A tyrosine on a strand of the target sits at the centre of this site, with two nanobody loops gathered around its ring. The target is the UPF0235 protein NCS13_1_0901 from an unclassified Neochlamydia.

Target sequence: MFKSNLAPIYLPIKVVLKAKKSEIAGWENDRLRIRLSAIPEKGLANDELLRLLSITLGIPKTSLQIVQGKTARLKIVRIEGLSPQTLHHILLSK

Starting nanobody (VHH): QWQLVESGGGLVQAGGSLRLSCTASGRLGSLTVVGWYRQTAGNEREWVAYILGEDLTEYADSVKGRFTISRDNAKNTVYLQMNSLKPEDTAVYYCAAMSLGGYSPRDAKNYHSWGQGTPVTVSS

Predicted starting complex, target first:
């Protein structure tokens, strides 16, 4: 397995809880809006967020880390092993 | 777009310290990244450090433990405290700013506002 030389990128997110389903809802004011069906309890939302991003971006969950806003709706997620071009291409297709 | 002004450069002996300042013309937001780059003649700008918002920092390996970046929002100013300076730290130092948005703060091409630079010379 080859080691990635890609610099990490930082994805700013706004979380909306108690949605009907978990989904990426588009960009707003330089943040990616993400709706989560989880209730705001004991890290359930954070785990669901990272799981949704892992599936959407096609990268392992271990390549994702909440680095700011772990207990807040406004979060920053650090992403390793993905280029900004690939990230934005995937998100535009949503 | 910010107008950025660096200050604090100069001539210093090896082992000495300098504090660089980068003052922005407008408000630095919670999603604003301010980075420091340095450049020697004939080379591309080298990333030194960045601060995202108020306290998320990263440093190039060559400066870790010697340089500290910080931000004073009341003054719209970012500082680079440079300690234990070495002759190889000699360069023109630039600050730069970008809005975050899924881009890497380590890549100079992502920064849209740049200062004009402040020269630092470290003599042996």
């Amino acid at each position: 397995m080859f080691k990635s030389n890609l610099a990490p990128i930082y994805l700013p997110i706004k979380v909306v809880l108690k949605a009907k389903k978990s989904e990426i809802a588009g960009w707003e004011n330089d943040r990616l809006r993400i709706r989560l069906s989880a209730i705001p309890e004991k890290g359930l939302a954070n785990d669901e967020l990272l799981r949704l991003l892992s599936i959407t971006l096609g990268i392992p969950k271990t390549s994702l880390q909440i680095v700011q806003g772990k207990t807040a709706r406004l979060k920053i997620v650090r992403i390793e092993g993905l280029s900004p071009q690939t990230l934005h291409h995937i998100l535009l297709s949503k | 777009q910010w107008q950025l002004v660096e200050s604090g450069g100069g001539l210093v002996q090896a082992g000495g310290s300098l504090r660089l300042s980068c003052t922005a013309s407008g408000r630095l937001g919670s999603l604003t990244v301010v980075g420091w780059y340095r450049q020697t003649a004939g080379n591309e700008r080298e990333w030194v450090a960045y601060i995202l918002g108020e306290d998320l920092t990263e440093y190039a390996d060559s400066v870790k433990g010697r340089f500290t970046i910080s931000r004073d929002n009341a003054k719209n100013t970012v500082y680079l405290q440079m300690n234990s300076l070495k002759p190889e730290d000699t360069a023109v130092y630039y600050c730069a700013a970008m809005s975050l948005g899924g881009y890497s703060p380590r890549d100079a091409k992502n920064y849209h506002s740049w200062g004009q630079g402040t020269p630092v010379t470290v003599s042996s």

Residues are numbered sequentially along each chain, not by an antibody scheme, which makes that tyrosine Tyr10. The binder's CDR1 and CDR2 lie mainly against the target's strands, while CDR3 runs along target residues Ala7 to Pro12 and reaches a helix carrying Pro84 and His88. Each design makes one swap in the incumbent, the best binder so far. Every structure and binding effect here comes from computation, not measurement.

## Design 1: Leu52

Leu52→Ala, in CDR2, leaves predicted binding about the same, and the start remains the incumbent. The leucine rests against target Tyr10 and Ile76, whereas alanine keeps no steady contact. That packing apparently contributes little in this setting.

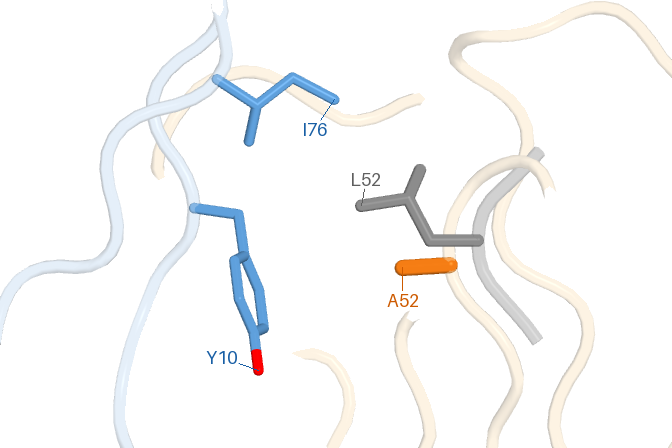
Leu52→Ala beside target Tyr10 and Ile76, with the old side chain gray, the new one orange and target residues blue. The close-ups each come from a single predicted structure, whose polar contacts are dashed; the text follows the consensus of the predictions, so the two can differ.

## Design 2: Leu100

With Leu100→Trp in CDR3, the design ranks lower. Leucine fits against target Tyr10, Pro12 and Ile76, but the tryptophan variant cannot be placed reliably. Both residues are hydrophobic, so the bulk of the indole is the likelier problem.

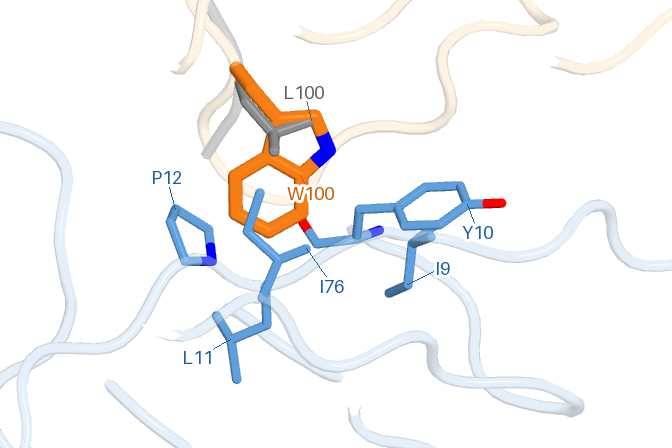
Leu100→Trp, laid onto the earlier design's pose, with target Tyr10, Pro12 and Ile76.

## Design 3: Gly101

Gly101→Leu is predicted to destabilize the complex. This CDR3 glycine hydrogen-bonds through its backbone to target His88, and the variant's binding geometry is uncertain. A side chain here may crowd the loop or restrict a bend that glycine allows.

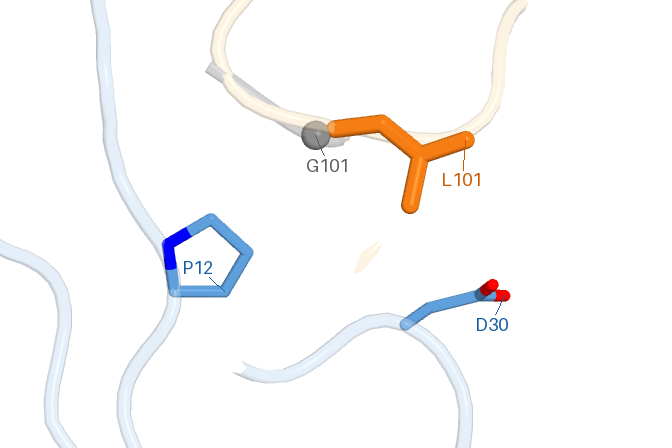
Gly101→Leu near target Pro12 and Asp30.

## Design 4: Leu56

Predicted binding is weaker after Leu56→Ser in CDR2. The leucine lies against Val67 and Gln68 on a target strand. No dependable structure emerges for serine, but a short polar side chain would plausibly leave that surface uncovered.

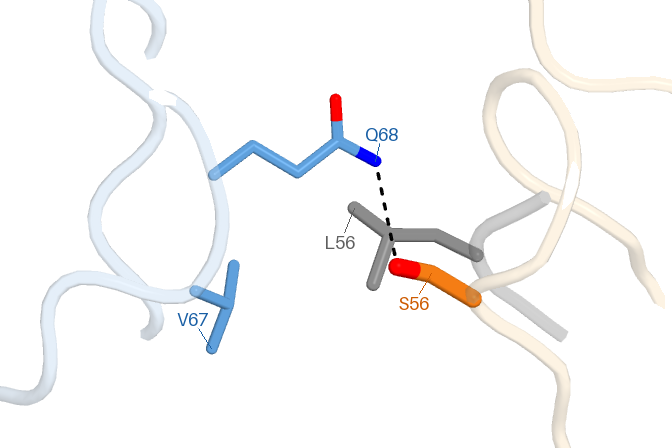
Leu56→Ser with target Val67 and Gln68.

## Design 5: Tyr103

The CDR3 swap Tyr103→His is expected to give a weaker binder. Tyrosine leans on Pro84 and His88 of the target helix, while the histidine's placement is unresolved. Its smaller, more polar ring may cover the helix less well.

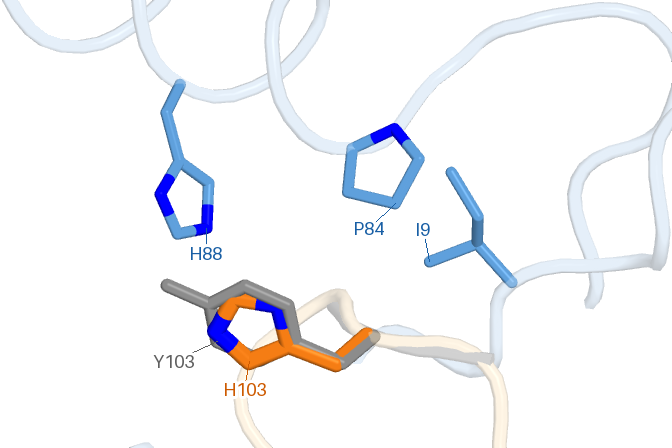
Tyr103→His beside target Ile9, Pro84 and His88.

## Design 6: Ser104

Ser104→His, also in CDR3, ranks below the incumbent. Serine forms a hydrogen bond to the backbone of target Pro8. The new contacts are uncertain, though an imidazole ring probably cannot take over from a small hydroxyl so close to the target's main chain.

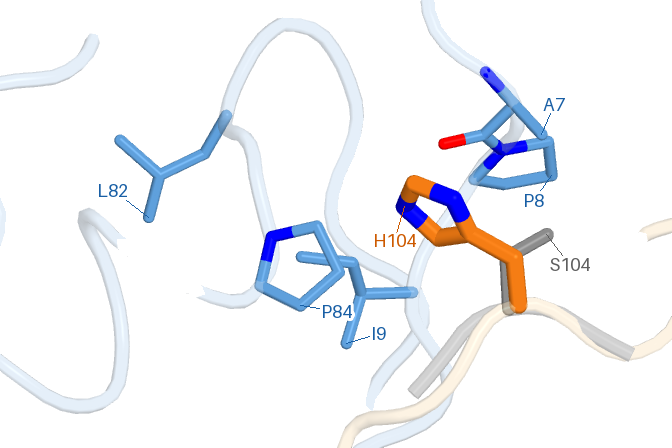
Ser104→His with target Ala7, Pro8, Ile9 and Pro84.

## Design 7: Gly102

A nanobody carrying Gly102→Lys is predicted to bind worse. This CDR3 glycine makes a backbone-to-backbone hydrogen bond with target Tyr10, and the lysine variant settles into no trustworthy arrangement. One possible reason is the cost of drawing a charged amine out of water and into the interface.

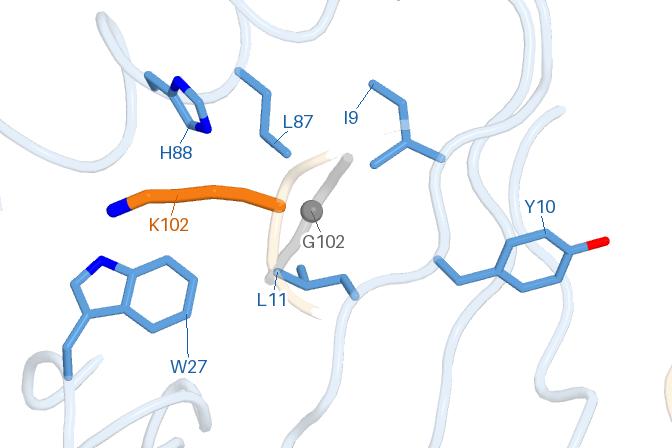
Gly102→Lys among target Tyr10, Leu11, Trp27, Leu87 and His88.

## Design 8: Ser104

Ser104→Asp weakens predicted binding. Serine's hydroxyl can donate a hydrogen bond to the backbone of target Pro8, whereas a carboxylate can only accept one. The variant's structure is in doubt, but losing that bond would account for both aspartate and histidine.

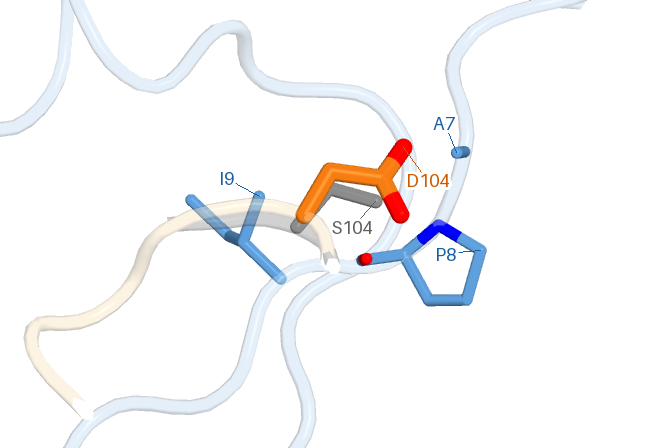
Ser104→Asp, superposed on the earlier design's pose, with target Ala7, Pro8 and Ile9.

## Design 9: Tyr50

In CDR2, Tyr50→Lys is predicted to make the complex less stable. The binder's tyrosine hydrogen-bonds to target Tyr10, and where lysine would sit is unclear. A flexible, charged chain seems a poor substitute for a hydroxyl held in place by a rigid ring.

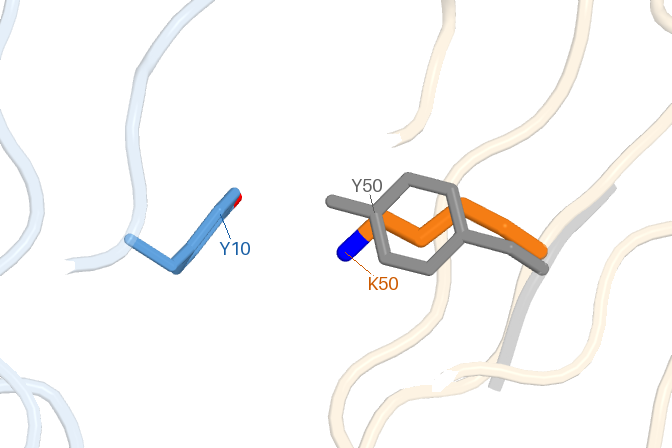
Tyr50→Lys next to target Tyr10.

## Design 10: Leu31

Leu31→Val, in CDR1, ranks about level with the incumbent and is not kept. Leucine touches target Pro12, Asp30, Arg31 and Ile76. Valine's contacts cannot be assigned with confidence, so they do not explain why the shorter side chain is tolerated.

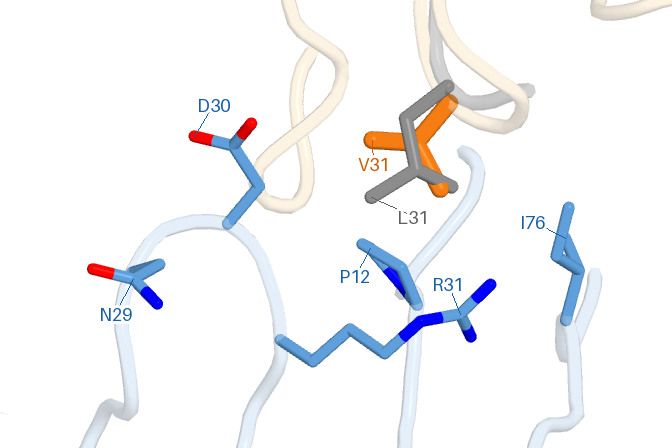
Leu31→Val with target Pro12, Asp30, Arg31 and Ile76.

## Design 11: Tyr103

The Tyr103→Met design is expected to be a weaker binder. It gives up the ring that meets target Pro84 and His88, with no clear position for the replacement. Taken with histidine, this suggests that the helix surface prefers a broad aromatic side chain to a smaller ring or a flexible chain.

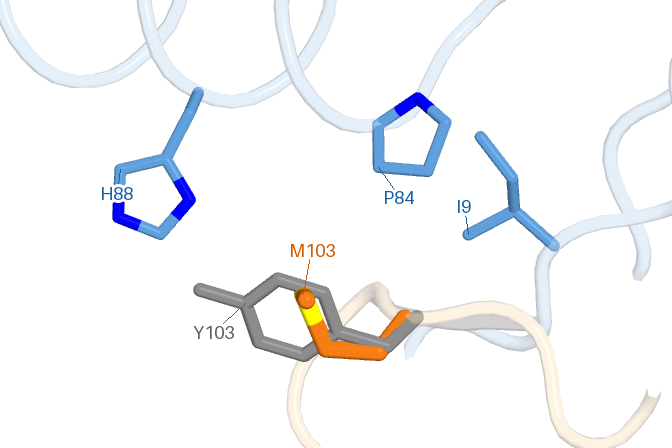
Tyr103→Met near target Ile9, Pro84 and His88.

## Design 12: Gly102

Gly102→Asn ranks lower. The model is too uncertain to show whether glycine's backbone bond to target Tyr10 survives. As with lysine, a polar group may be shedding water without finding partners to compensate.

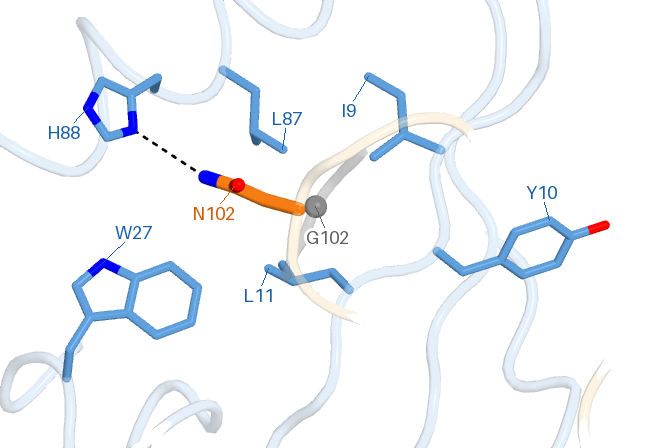
Gly102→Asn among target Tyr10, Leu11, Trp27, Leu87 and His88.

## Design 13: Pro105

After Pro105→Ala in CDR3, the nanobody is predicted to bind worse. Proline sits against target Tyr10, a common pairing with aromatic rings, and also stiffens the loop. The alanine complex is poorly defined, so either loss could be responsible.

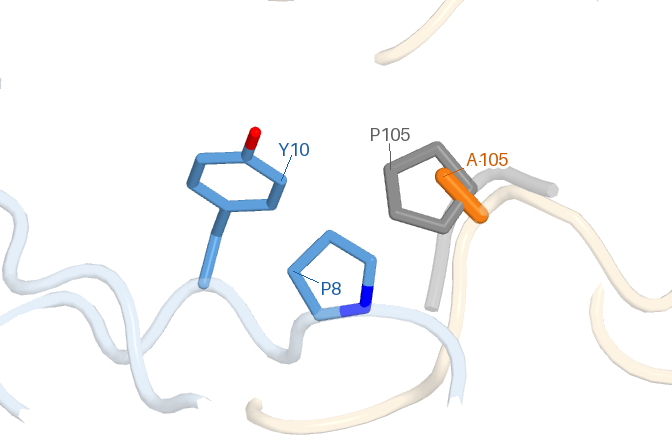
Pro105→Ala beside target Pro8 and Tyr10.

## Design 14: Ser30

Predicted binding is essentially unchanged by Ser30→Ala in CDR1, so the start is still the incumbent. Serine only grazes target Arg31. Although the alanine variant has no reliable placement, the result fits a position at the rim with little to lose.

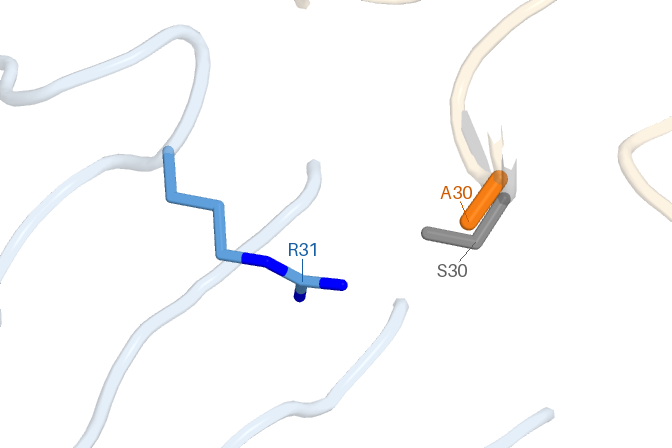
Ser30→Ala near target Arg31.

## Design 15: Gly102

Gly102→Leu ranks far higher and becomes the incumbent. Where glycine offered a backbone bond to target Tyr10, leucine nestles between the target's strand residue Trp27 and its Leu87, His88, Leu91 and Leu92. The backbone hydrogen bond to target His88 passes from binder Gly101 to Leu102, and binder Leu100 loses touch with target Ile76, suggesting that the loop shifts.

Burying a nonpolar side chain in this largely hydrophobic pocket probably outweighs those losses. It would also explain lysine and asparagine: there is room here, but the lining suits neither a charge nor an amide.

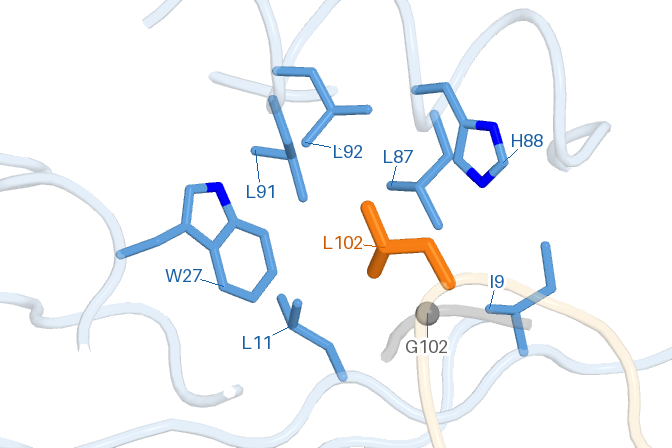
Gly102→Leu among target Trp27, Leu87, His88, Leu91 and Leu92.

## Design 16: Leu31

Made in the incumbent carrying Leu102, Leu31→Tyr gives far weaker predicted binding. Leu31 now contacts target Pro12, Arg31 and Ile76, and the tyrosine variant finds no convincing fit. Valine was tolerated, albeit in the starting design, so this spot may accept a smaller aliphatic group yet lack room for a phenol ring.

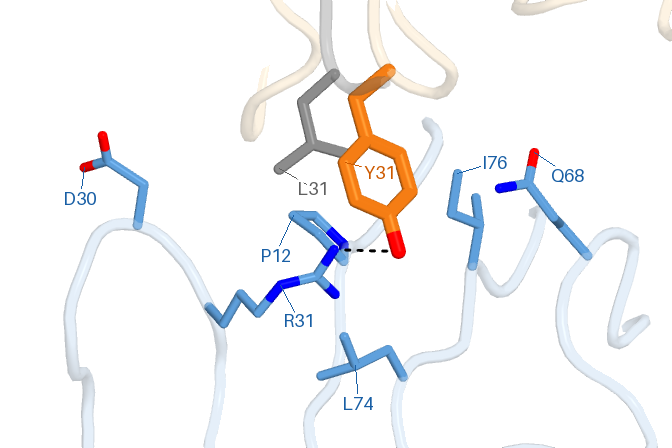
Leu31→Tyr with target Pro12, Asp30, Arg31 and Ile76.

## Design 17: Arg106

Arg106→Lys, in CDR3, is predicted to destabilize the complex greatly. Arginine lies along target Ala7 and Pro8, close to the like charge of target Arg78. Lysine keeps that charge, so the flat guanidinium group may be what matters. With the variant's geometry unresolved, the contacts do not explain so large a drop.

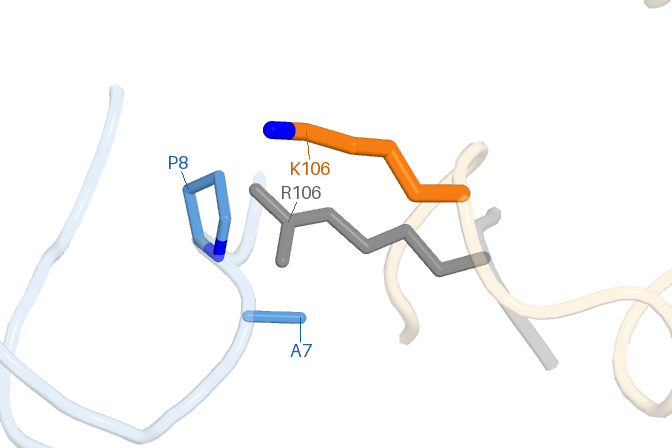
Arg106→Lys beside target Ala7 and Pro8.

## Design 18: Leu56

With Leu56→Ile in CDR2, predicted binding is far stronger, and the swap is kept. In the incumbent, this leucine touches only target Val67. Isoleucine reaches target Tyr10, Val67, Gln68 and Ile76, while binder Leu102 gives up its contact with target Leu92.

The two side chains are isomers, so shape is the likely cause. Isoleucine branches nearer the backbone, which seems to spread its nonpolar surface better across the target's strands. Serine's lower rank fits the same need for hydrophobic cover.

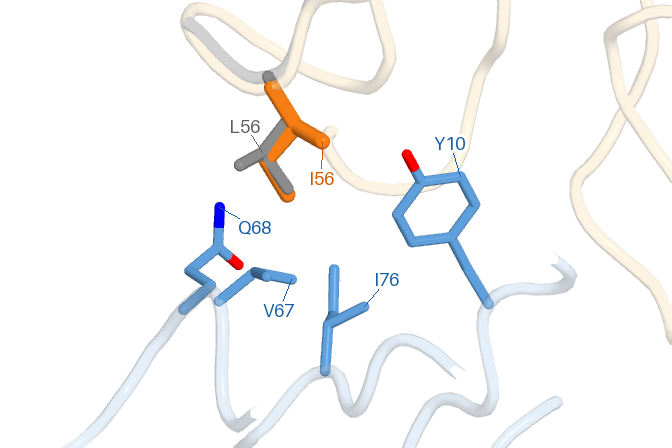
Leu56→Ile with target Tyr10, Val67, Gln68 and Ile76.

## What this target wants

The best design overall is Leu56→Ile/Gly102→Leu. It ranks far above the start, and its interface is predicted with moderate confidence.

Final nanobody: QWQLVESGGGLVQAGGSLRLSCTASGRLGSLTVVGWYRQTAGNEREWVAYILGEDITEYADSVKGRFTISRDNAKNTVYLQMNSLKPEDTAVYYCAAMSLGLYSPRDAKNYHSWGQGTPVTVSS

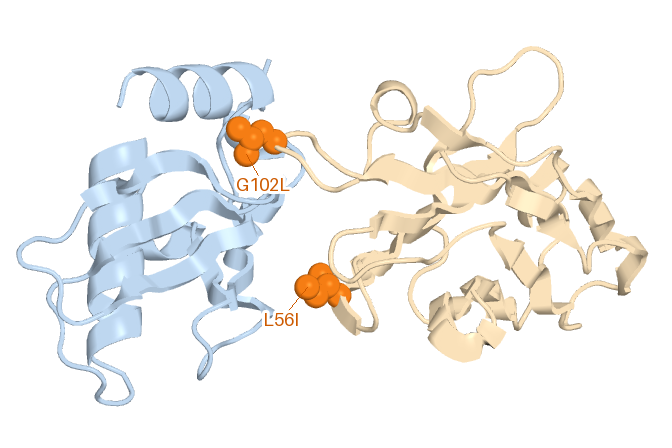
The whole final complex, with the target pale blue, the binder pale orange and the side chains changed by Leu56→Ile/Gly102→Leu as orange spheres.

The predictions favor aliphatic side chains on two patches. Binder Leu102 occupies a pocket formed in the final model by target Leu11, Trp27, Leu87 and His88, while binder Ile56 covers the strands around target Val67 and Ile76. Target Tyr10 is enclosed by the binder's Tyr50, Leu52, Ile56, Leu100 and Pro105, with Tyr50 supplying a hydrogen bond. Binder Glu58 forms a salt bridge with target Arg78, though no swap tests it.

Elsewhere on the binder, the predictions favor arginine at 106, a modest aliphatic residue at 31 and glycine at 101. Tyr103 and Ser104 outrank their replacements in the starting design, although, like Gly101, they are not among the final model's steady contacts. Positions 30 and 52 tolerate alanine in that same background.

The swaps to avoid, by these predictions, put large rings at 31 or 100, polar or charged groups at 56 or 102, lysine at 50 or 106, or alanine at 105. Even a conservative swap deserves its own test, because side chains of similar chemistry can differ greatly in predicted binding.